# Mutating a nanobody against Arabidopsis OGG1

The target was the DNA repair enzyme N-glycosylase/DNA lyase OGG1 from Arabidopsis thaliana: MKRPRPTSQPSISSTVKPPLSPPVTPILKQKLHRTGTPKWFPLKLTHTELTLPLTFPTGQTFRWKKTGAIQYSGTIGPHLVSLRQRPGDDAVSYCVHCSTSPKSAELALLDFLNAEISLAELWSDFSKKDPRFGELARHLRGARVLRQDPLECLIQFLCSSNNNIARITKMVDFVSSLGLHLGDIDGFEFHQFPSLDRLSRVSEEEFRKAGFGYRAKYITGTVNALQAKPGGGNEWLLSLRKVELQEAVAALCTLPGVGPKVAACIALFSLDQHSAIPVDTHVWQIATNYLLPDLAGAKLTPKLHGRVAEAFVSKYGEYAGWAQTLLFIAELPAQKTLLQSFSQPINKLDESAEVNETSCDTLKP

The starting binder was a 122-residue nanobody (VHH): QVQLVESGGGLVQPGGSLRLSCAASGFTFSSYDMTWVRQAPGKGPEWIATIGTAGDTMRDDSTKGRFTISRDNAKNTLYLQMTSLKPEDTALYYCAKEGYTDYSDYQPFDYRGPGTQVTVSS

Predicted complex (target, then binder):
Amino acid sequence: MKRPRPTSQPSISSTVKPPLSPPVTPILKQKLHRTGTPKWFPLKLTHTELTLPLTFPTGQTFRWKKTGAIQYSGTIGPHLVSLRQRPGDDAVSYCVHCSTSPKSAELALLDFLNAEISLAELWSDFSKKDPRFGELARHLRGARVLRQDPLECLIQFLCSSNNNIARITKMVDFVSSLGLHLGDIDGFEFHQFPSLDRLSRVSEEEFRKAGFGYRAKYITGTVNALQAKPGGGNEWLLSLRKVELQEAVAALCTLPGVGPKVAACIALFSLDQHSAIPVDTHVWQIATNYLLPDLAGAKLTPKLHGRVAEAFVSKYGEYAGWAQTLLFIAELPAQKTLLQSFSQPINKLDESAEVNETSCDTLKP
Amino acid sequence: QVQLVESGGGLVQPGGSLRLSCAASGFTFSSYDMTWVRQAPGKGPEWIATIGTAGDTMRDDSTKGRFTISRDNAKNTLYLQMTSLKPEDTALYYCAKEGYTDYSDYQPFDYRGPGTQVTVSS
Repeated sequence: MKRPRPTSQPSISSTVKPPLSPPVTPILKQKLHRTGTPKWFPLKLTHTELTLPLTFPTGQTFRWKKTGAIQYSGTIGPHLVSLRQRPGDDAVSYCVHCSTSPKSAELALLDFLNAEISLAELWSDFSKKDPRFGELARHLRGARVLRQDPLECLIQFLCSSNNNIARITKMVDFVSSLGLHLGDIDGFEFHQFPSLDRLSRVSEEEFRKAGFGYRAKYITGTVNALQAKPGGGNEWLLSLRKVELQEAVAALCTLPGVGPKVAACIALFSLDQHSAIPVDTHVWQIATNYLLPDLAGAKLTPKLHGRVAEAFVSKYGEYAGWAQTLLFIAELPAQKTLLQSFSQPINKLDESAEVNETSCDTLKP
Repeated sequence: QVQLVESGGGLVQPGGSLRLSCAASGFTFSSYDMTWVRQAPGKGPEWIATIGTAGDTMRDDSTKGRFTISRDNAKNTLYLQMTSLKPEDTALYYCAKEGYTDYSDYQPFDYRGPGTQVTVSS
């Protein structure tokens, strides 16, 4: 499917996020409990199953913030949580700042982390199929694929087209600000992601004034298309968890601004489509280096998109998207620098690896 | 063919000002969002600001009002006005054309210029 080219439009807007024209609509059927001094609890995931810097700031989500040297915070539905990973600790710890209940927050967190999928088992299987994966896995343990809400994931990745992580994050922060404010941590505001109804009350002009460019039309068009779905747009998105990957991708590509790469992101990160391969320029380079060397030097085309996805699935099986995610993470500048340091003799001087404690209790009353 | 050429960099003392320019050719400049990015040695690319076709802007909070992006569509030129410069602003600054289509324009590396060096030191 060919995406339309954006059309230029003069703007008299100067800067800055627009005001929230309709008030933020609170979630009226949920009671939220805020914790002034939250306690930390161990999560049932060891550091080999979850490593925060290899999971959150890697481009699968743009709604989680580094809120301390060893801490990341974000929202899952109505729950505002922080995760912390101290060097030498066996398990990741979490705390709950805001929730409908502490038990429901824990369950939502484990679901969001795909905690029932053993990364150790997947990576053992991938390593048998590809020794290079095994070498990377020894150094980059705990890179999980998240299980995000489909609407939240969809809107985030509409912002991602031909874009950079910092700008995507700013755009996603604006969209998040349309939802219910849950608290502030380390100078960041955290909001429950806005409902489809709330999103429908934001005009294309308002998104353009907030700096979304041509993506403003795609967001408003997609929201409108979802609202027109029989049974509701959220249920329609959730139903795609239960269909084959190709059907899910085809359905998603009917939405404005969703092409094959964006559809594969949504499928992988929110629809349990573990074999989905979001093919972009970076993944193309990985594929031609490791899987399809006869295509080195060729240009990525829509026809070759499918060949790349097939190559990953042929190599790694039903969880090929998880393998691709690690290979993608290994090529990020921060991880690439780290991997190069492992090719040298090991020194015990690790001052940069030592982290300062960041309190979870910075949440305002 | 898309060409972007940055200029206006140089050595400046802390607290100083610079105006960067990016001359664009090979595409209809007024039809595309335009972006400034910087990259310091040993660091990844850092987004600074984007200006839309309608003049709307979005900017990274780290430069907090010190940098202003603007465009002159009649001259096919993008600008970055930098004030109150700090040593941490030392980087290669380059402009990039925003533009995405699924398949006809999927060319990964021709959307930026070679950059202009900004060095802030006392």

The site on OGG1 included loop residues Ser161 to Asn164, Gly211 to Gly213, Asp280 and Leu300, with nearby helices carrying the basic residues Arg167, Lys170 and Arg215. Structures and outcomes were computed, not measured, with each mutation judged by how a model rated the predicted interface.

Numbering is sequential along each chain, not an antibody scheme, and residues belong to the binder unless assigned to the target. Each round mutated the best design so far, called the parent sequence. The model could not place the starting nanobody with confidence.

## Round 1: T101Y/Y103T/Q107E

These mutations in CDR3, the third binding loop, were predicted to be neutral. They moved an aromatic ring from position 103 to 101 and added a negative charge at 107. The placement remained too uncertain for contacts to be interpreted, and the parent sequence stayed.

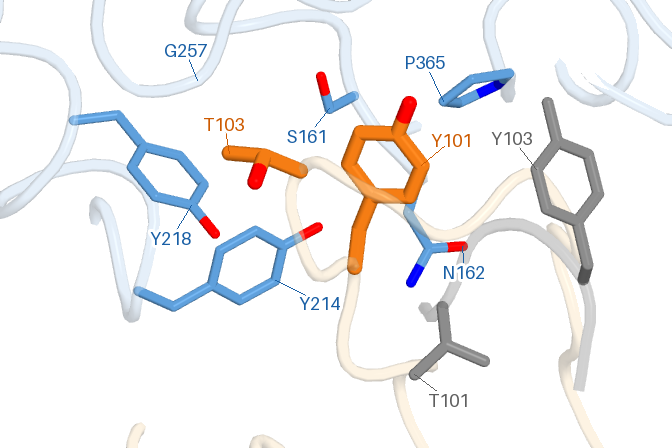
T101Y/Y103T near target Ser161, Tyr214 and Tyr218, with the old binder overlaid on the new pose, old side chains gray, new ones orange and target residues blue. In every panel, a dashed line is a polar contact in that particular model; the description keeps to bonds found in a majority of the models.

## Round 2: T101S/Y103S/Q107E

Predicted affinity was again about the same. Small polar serines at 101 and 103, together with Glu107, produced no reliable pose, so the mutations were dropped.

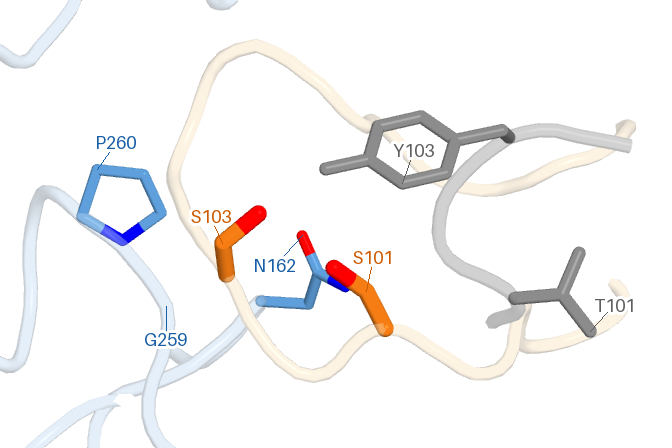
T101S/Y103S near target Asn162, Gly259 and Pro260, with the old binder overlaid on the new pose.

## Round 3: T101F/Y103S/Q107E

This variant was predicted to bind better and became the parent sequence. A defined pose emerged, with Phe101 against target Ser161, Tyr214, Tyr218 and Gly257 and its backbone hydrogen-bonded to target Tyr218. Ser103 and Glu107 only grazed the surface.

Only position 101 differed from round 2, which isolated phenylalanine's contribution in this background. Its ring probably supplied nonpolar surface that serine lacked.

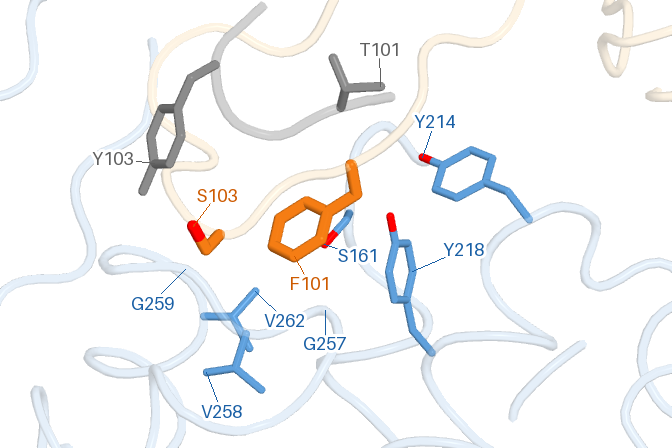
T101F/Y103S near target Tyr214, Tyr218 and Gly257, with the old binder overlaid on the new pose.

## Round 4: D33E/E98Q/S103F

The set was predicted to strengthen binding and was kept. Asp33 had formed a salt bridge with target Arg167, whereas Glu33, one methylene longer, reached target Arg215 too and lay against target Tyr214. Position 98 gave up its own bridges to those arginines, and Gln98 hydrogen-bonded to the backbone of target Asn162.

Phe103 rested on target Gly257 to Gly259, where serine had made little contact. The pose also shifted, so no single mutation could be credited.

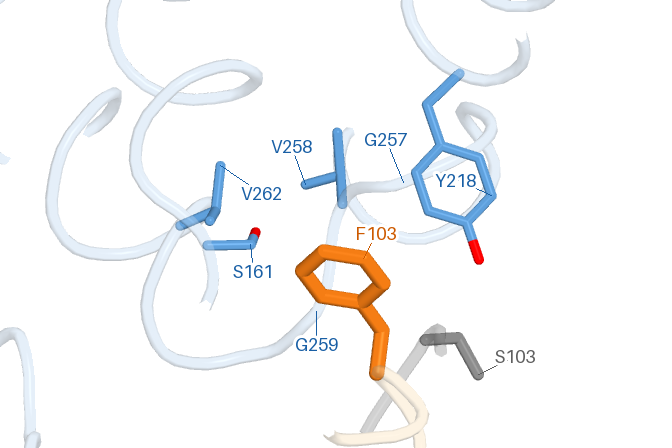
S103F beside target Gly257, Val258 and Gly259.

## Round 5: Q98E/F101S/F103Y

Predicted affinity was lower, and the parent sequence stood. As the pose moved, position 98 lost its hydrogen bond, Ser101 lost phenylalanine's packing against target Ser161 and Asn162, and Tyr103 merely brushed target Pro260. Losing both phenylalanine contacts at once may explain the decline.

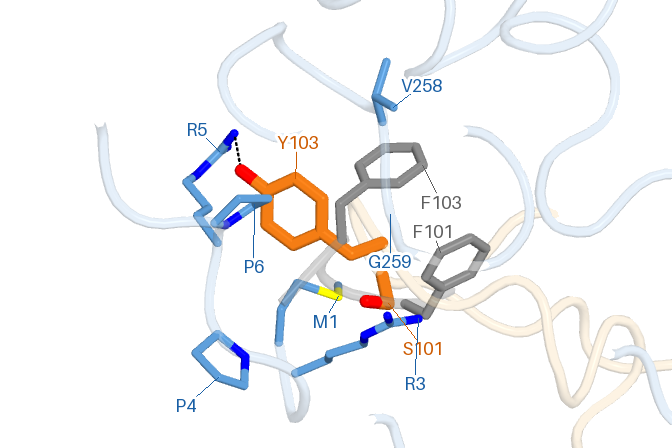
F101S/F103Y with target Val258, Gly259 and N-terminal residues including Arg3 and Arg5.

## Round 6: R59Y/T63V/Q98E/F101S/S104G

By the model, this design was more likely to bind, and all five mutations were carried forward. In a new pose, Glu98 traded target Asn162 for a hydrogen bond to target Asn164. Ser101 replaced ring packing with a backbone hydrogen bond to target Asn162, and the previously unengaged position 104 bonded through its backbone to target Lys261. Phe103 moved onto target Asp280 and Leu300, while Asp105 paired backbones with target Asn162. Positions 59 and 63 still made little or no contact.

Q98E/F101S had also been in round 5's losing set, so the accompanying mutations mattered. Glycine's conformational freedom may have let the loop settle differently, but it was not tested alone.

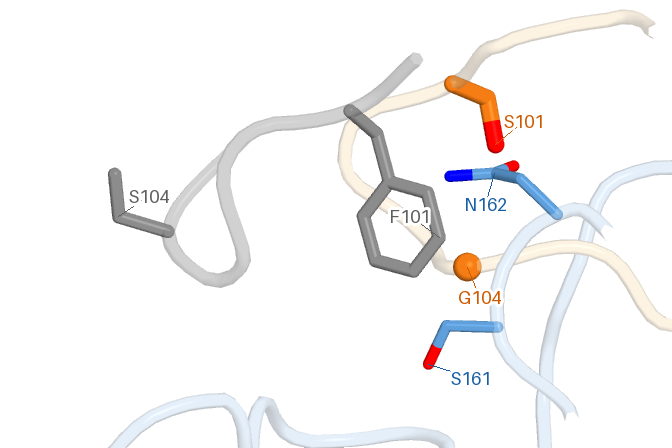
F101S/S104G near target Ser161 and Asn162.

## Round 7: T35N

This CDR1 mutation was predicted to be deleterious and was discarded. Neither residue made lasting contact with OGG1, yet the pose changed. Glu98 gained contacts with target Asn162, but Ser101 lost its bond there and Phe103 left target Asp280 and Leu300. The effect was presumably indirect, perhaps through the support beneath CDR3.

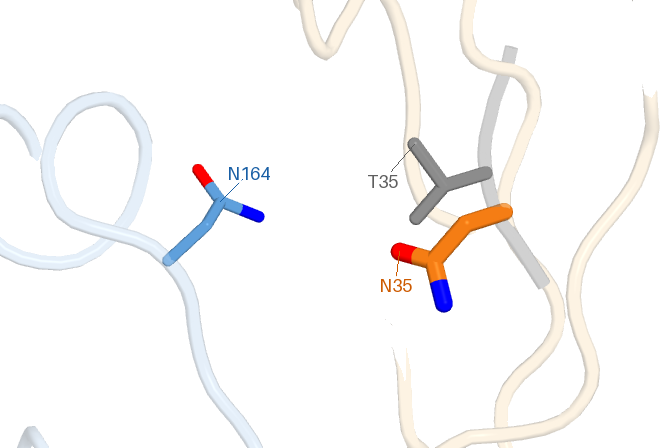
T35N with target Asn164.

## Round 8: Y100Q/F103W

The pair was predicted to bind worse and was not kept. Gln100 exchanged tyrosine's packing on target Asn162 for a backbone hydrogen bond. Trp103 lay on target Gly257 and Val258, away from phenylalanine's patch at target Asp280 and Leu300 to Pro302, and backbone bonds from Ser101, Gly104 and Asp105 disappeared. The larger indole may not have fitted that patch.

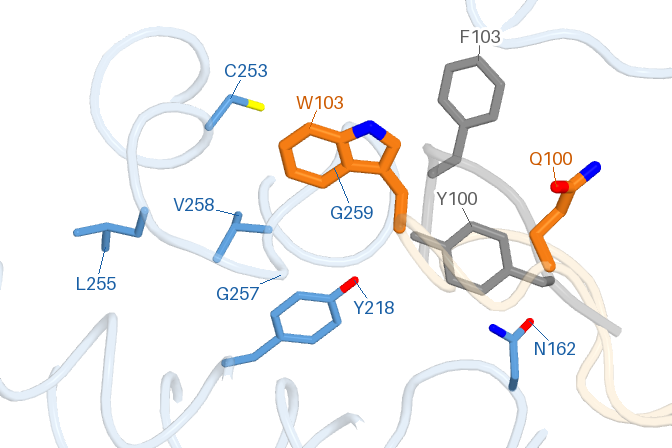
Y100Q/F103W near target Asn162, Gly257 and Val258, with the old binder overlaid on the new pose.

## Round 9: M58W/D105L/P108G

Predicted affinity was far lower, no dependable pose remained, and the set was rejected. Met58 had nestled against target Arg167, Lys170, Met171 and Gly211. Asp105 had hydrogen-bonded to target Asn162, Asn163 and Thr281, and Pro108 had rested on the same two asparagines.

Tryptophan added bulk, leucine removed a hydrogen-bonding side chain, and glycine removed proline's rigidity. Any of these could have undone the interface.

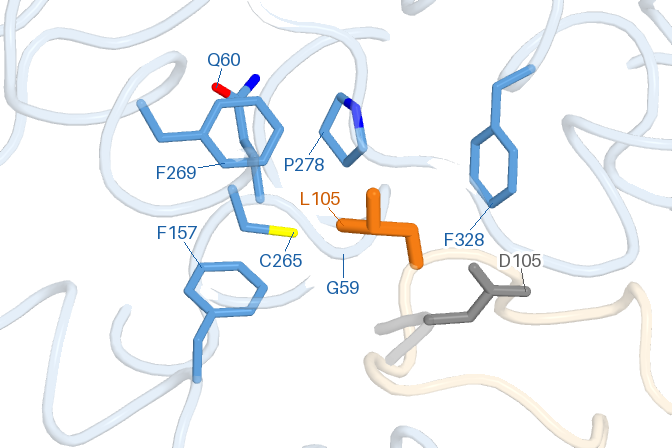
D105L near target Phe157, Phe269 and Phe328, with the old binder overlaid on the new pose.

## Round 10: E98Q/Y100Q/D102E

This combination was predicted to bind far better and became the parent sequence. With a shift in pose, position 98 switched its hydrogen bond from target Asn164 to the backbone of target Asn162. Glutamine's amide can donate to a backbone carbonyl, which charged glutamate cannot.

Gln100 touched target Asn162 more lightly than tyrosine had, and Glu102 just reached target Pro302, so the contacts did not explain the size of the gain. Y100Q's presence here suggested, without proving, that tryptophan had been round 8's problem.

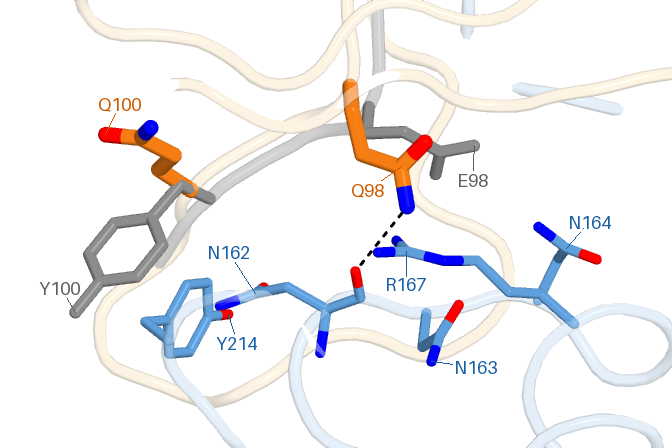
E98Q/Y100Q near target Asn162, Asn164, Arg167 and Tyr214.

## Round 11: G99L

Leucine was predicted to weaken binding slightly, so glycine stayed. Both only skimmed target Asn162, and the added bulk found nothing on OGG1 to cover. A few contacts appeared elsewhere, leaving the small decline unexplained.

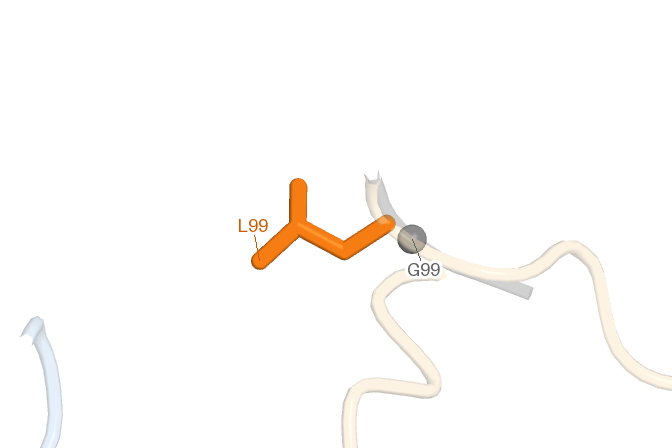
G99L, with no target residue near enough to be drawn.

## Round 12: K97R/G99A/Q100H

Predicted binding was essentially unchanged, and the parent sequence was retained. His100 leaned on target Tyr214, where Gln100 had only brushed target Asn162. Position 99 remained marginal and 97 stayed off the interface. An added contact did not guarantee a better design.

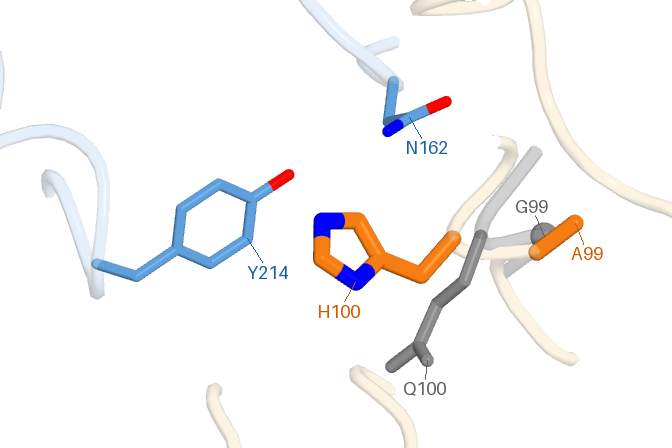
G99A/Q100H near target Asn162 and Tyr214.

## Round 13: A96K/E107T

The model made this variant far less likely to bind, and it was dropped. Glu107 had paired backbones with target Asn163, lain against target Asn164 and hydrogen-bonded to the backbone of target Ile165. In the altered pose, Thr107 instead met target Asn162 and the target's C-terminal tail, while Ser101 and Phe103 lost contacts.

Threonine is short and branched, and may have been unable to replace glutamate. Equally, lysine in place of the small, noncontacting Ala96 may have disturbed the base of CDR3.

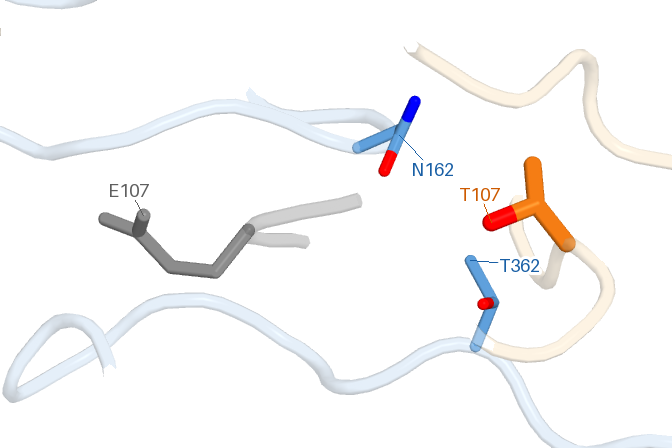
E107T near target Asn162 and Thr362, with the old binder overlaid on the new pose.

## Round 14: K97R/Y111V

These mutations were predicted to be slightly beneficial and were kept. Val111 gave up tyrosine's contact with target Pro365, position 97 still did not engage OGG1, and Pro108 gained packing against target Asn164. A small loop adjustment was plausible, but neither mutation was isolated.

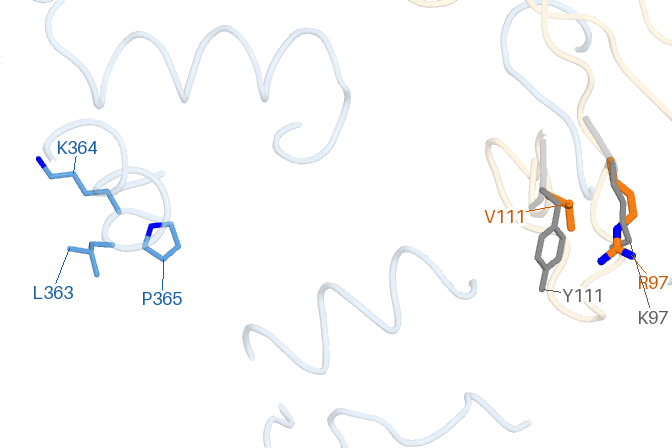
K97R/Y111V with target Leu363, Lys364 and Pro365.

## Round 15: G52T/V63T

Predicted affinity was higher, and both mutations were adopted. Where Gly52 had made no lasting contact, Thr52 in CDR2 sat against target Gly211 and Gly213. Nearby, Met58 gained target Phe212, and Asp56 traded a hydrogen bond to target Gly213 for packing against target Arg208 and Lys209.

Glycines leave their backbone exposed, so a compact side chain probably suited this target loop. V63T restored the original framework residue away from the interface, making Thr52 the likelier, though unproven, contributor.

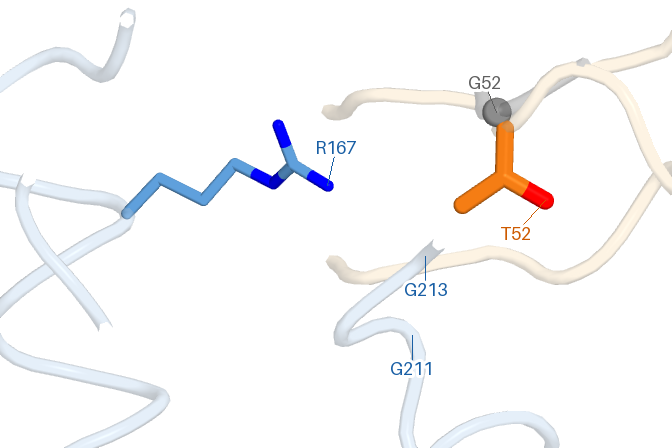
G52T beside target Arg167, Gly211 and Gly213.

## The final design

The best design came from round 15 and was predicted to bind far better than the start, with a confidently modelled interface. It carried D33E/G52T/R59Y/K97R/E98Q/Y100Q/T101S/D102E/Y103F/S104G/Q107E/Y111V.

Its sequence was: QVQLVESGGGLVQPGGSLRLSCAASGFTFSSYEMTWVRQAPGKGPEWIATITTAGDTMYDDSTKGRFTISRDNAKNTLYLQMTSLKPEDTALYYCARQGQSEFGDYEPFDVRGPGTQVTVSS

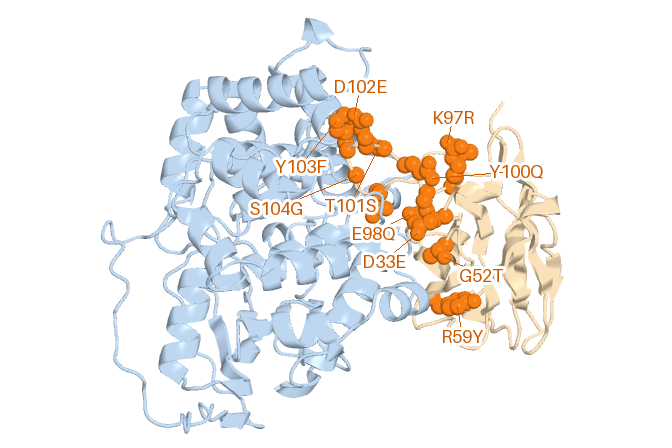
The whole final complex, with OGG1 pale blue, the nanobody pale orange and side chains that differ from the start as orange spheres.

## What OGG1 wants from a binder

The predictions favored a CDR3 that followed target Asn162 to Ile165, largely through backbone hydrogen bonds. This arrangement used an amide at 98, small residues at 101 and 104, glutamate at 107, and Pro108 and Phe109 for packing. Asp105 also bonded to target Thr281, despite the like charge of target Asp280 nearby. Phenylalanine at 103 covered target Leu300 to Pro302, and Tyr106 lay against target Ile165, His282 and Phe328.

Outside CDR3, the favored design met basic residues with acids: Glu33 paired with target Arg167 and Arg215, and Asp61 with target Lys170. Trp47 rested on the helix around target Arg167, while compact Thr52 and flexible Met58 covered target Gly211 to Gly213.

The predictions disfavored asparagine at 35 and, mildly, leucine at 99. They also went against sets that replaced Phe103 with tyrosine or tryptophan, and most strongly against M58W/D105L/P108G and A96K/E107T. Because most mutations came in groups, these preferences are best supported as combinations that preserved the modelled fit of CDR3.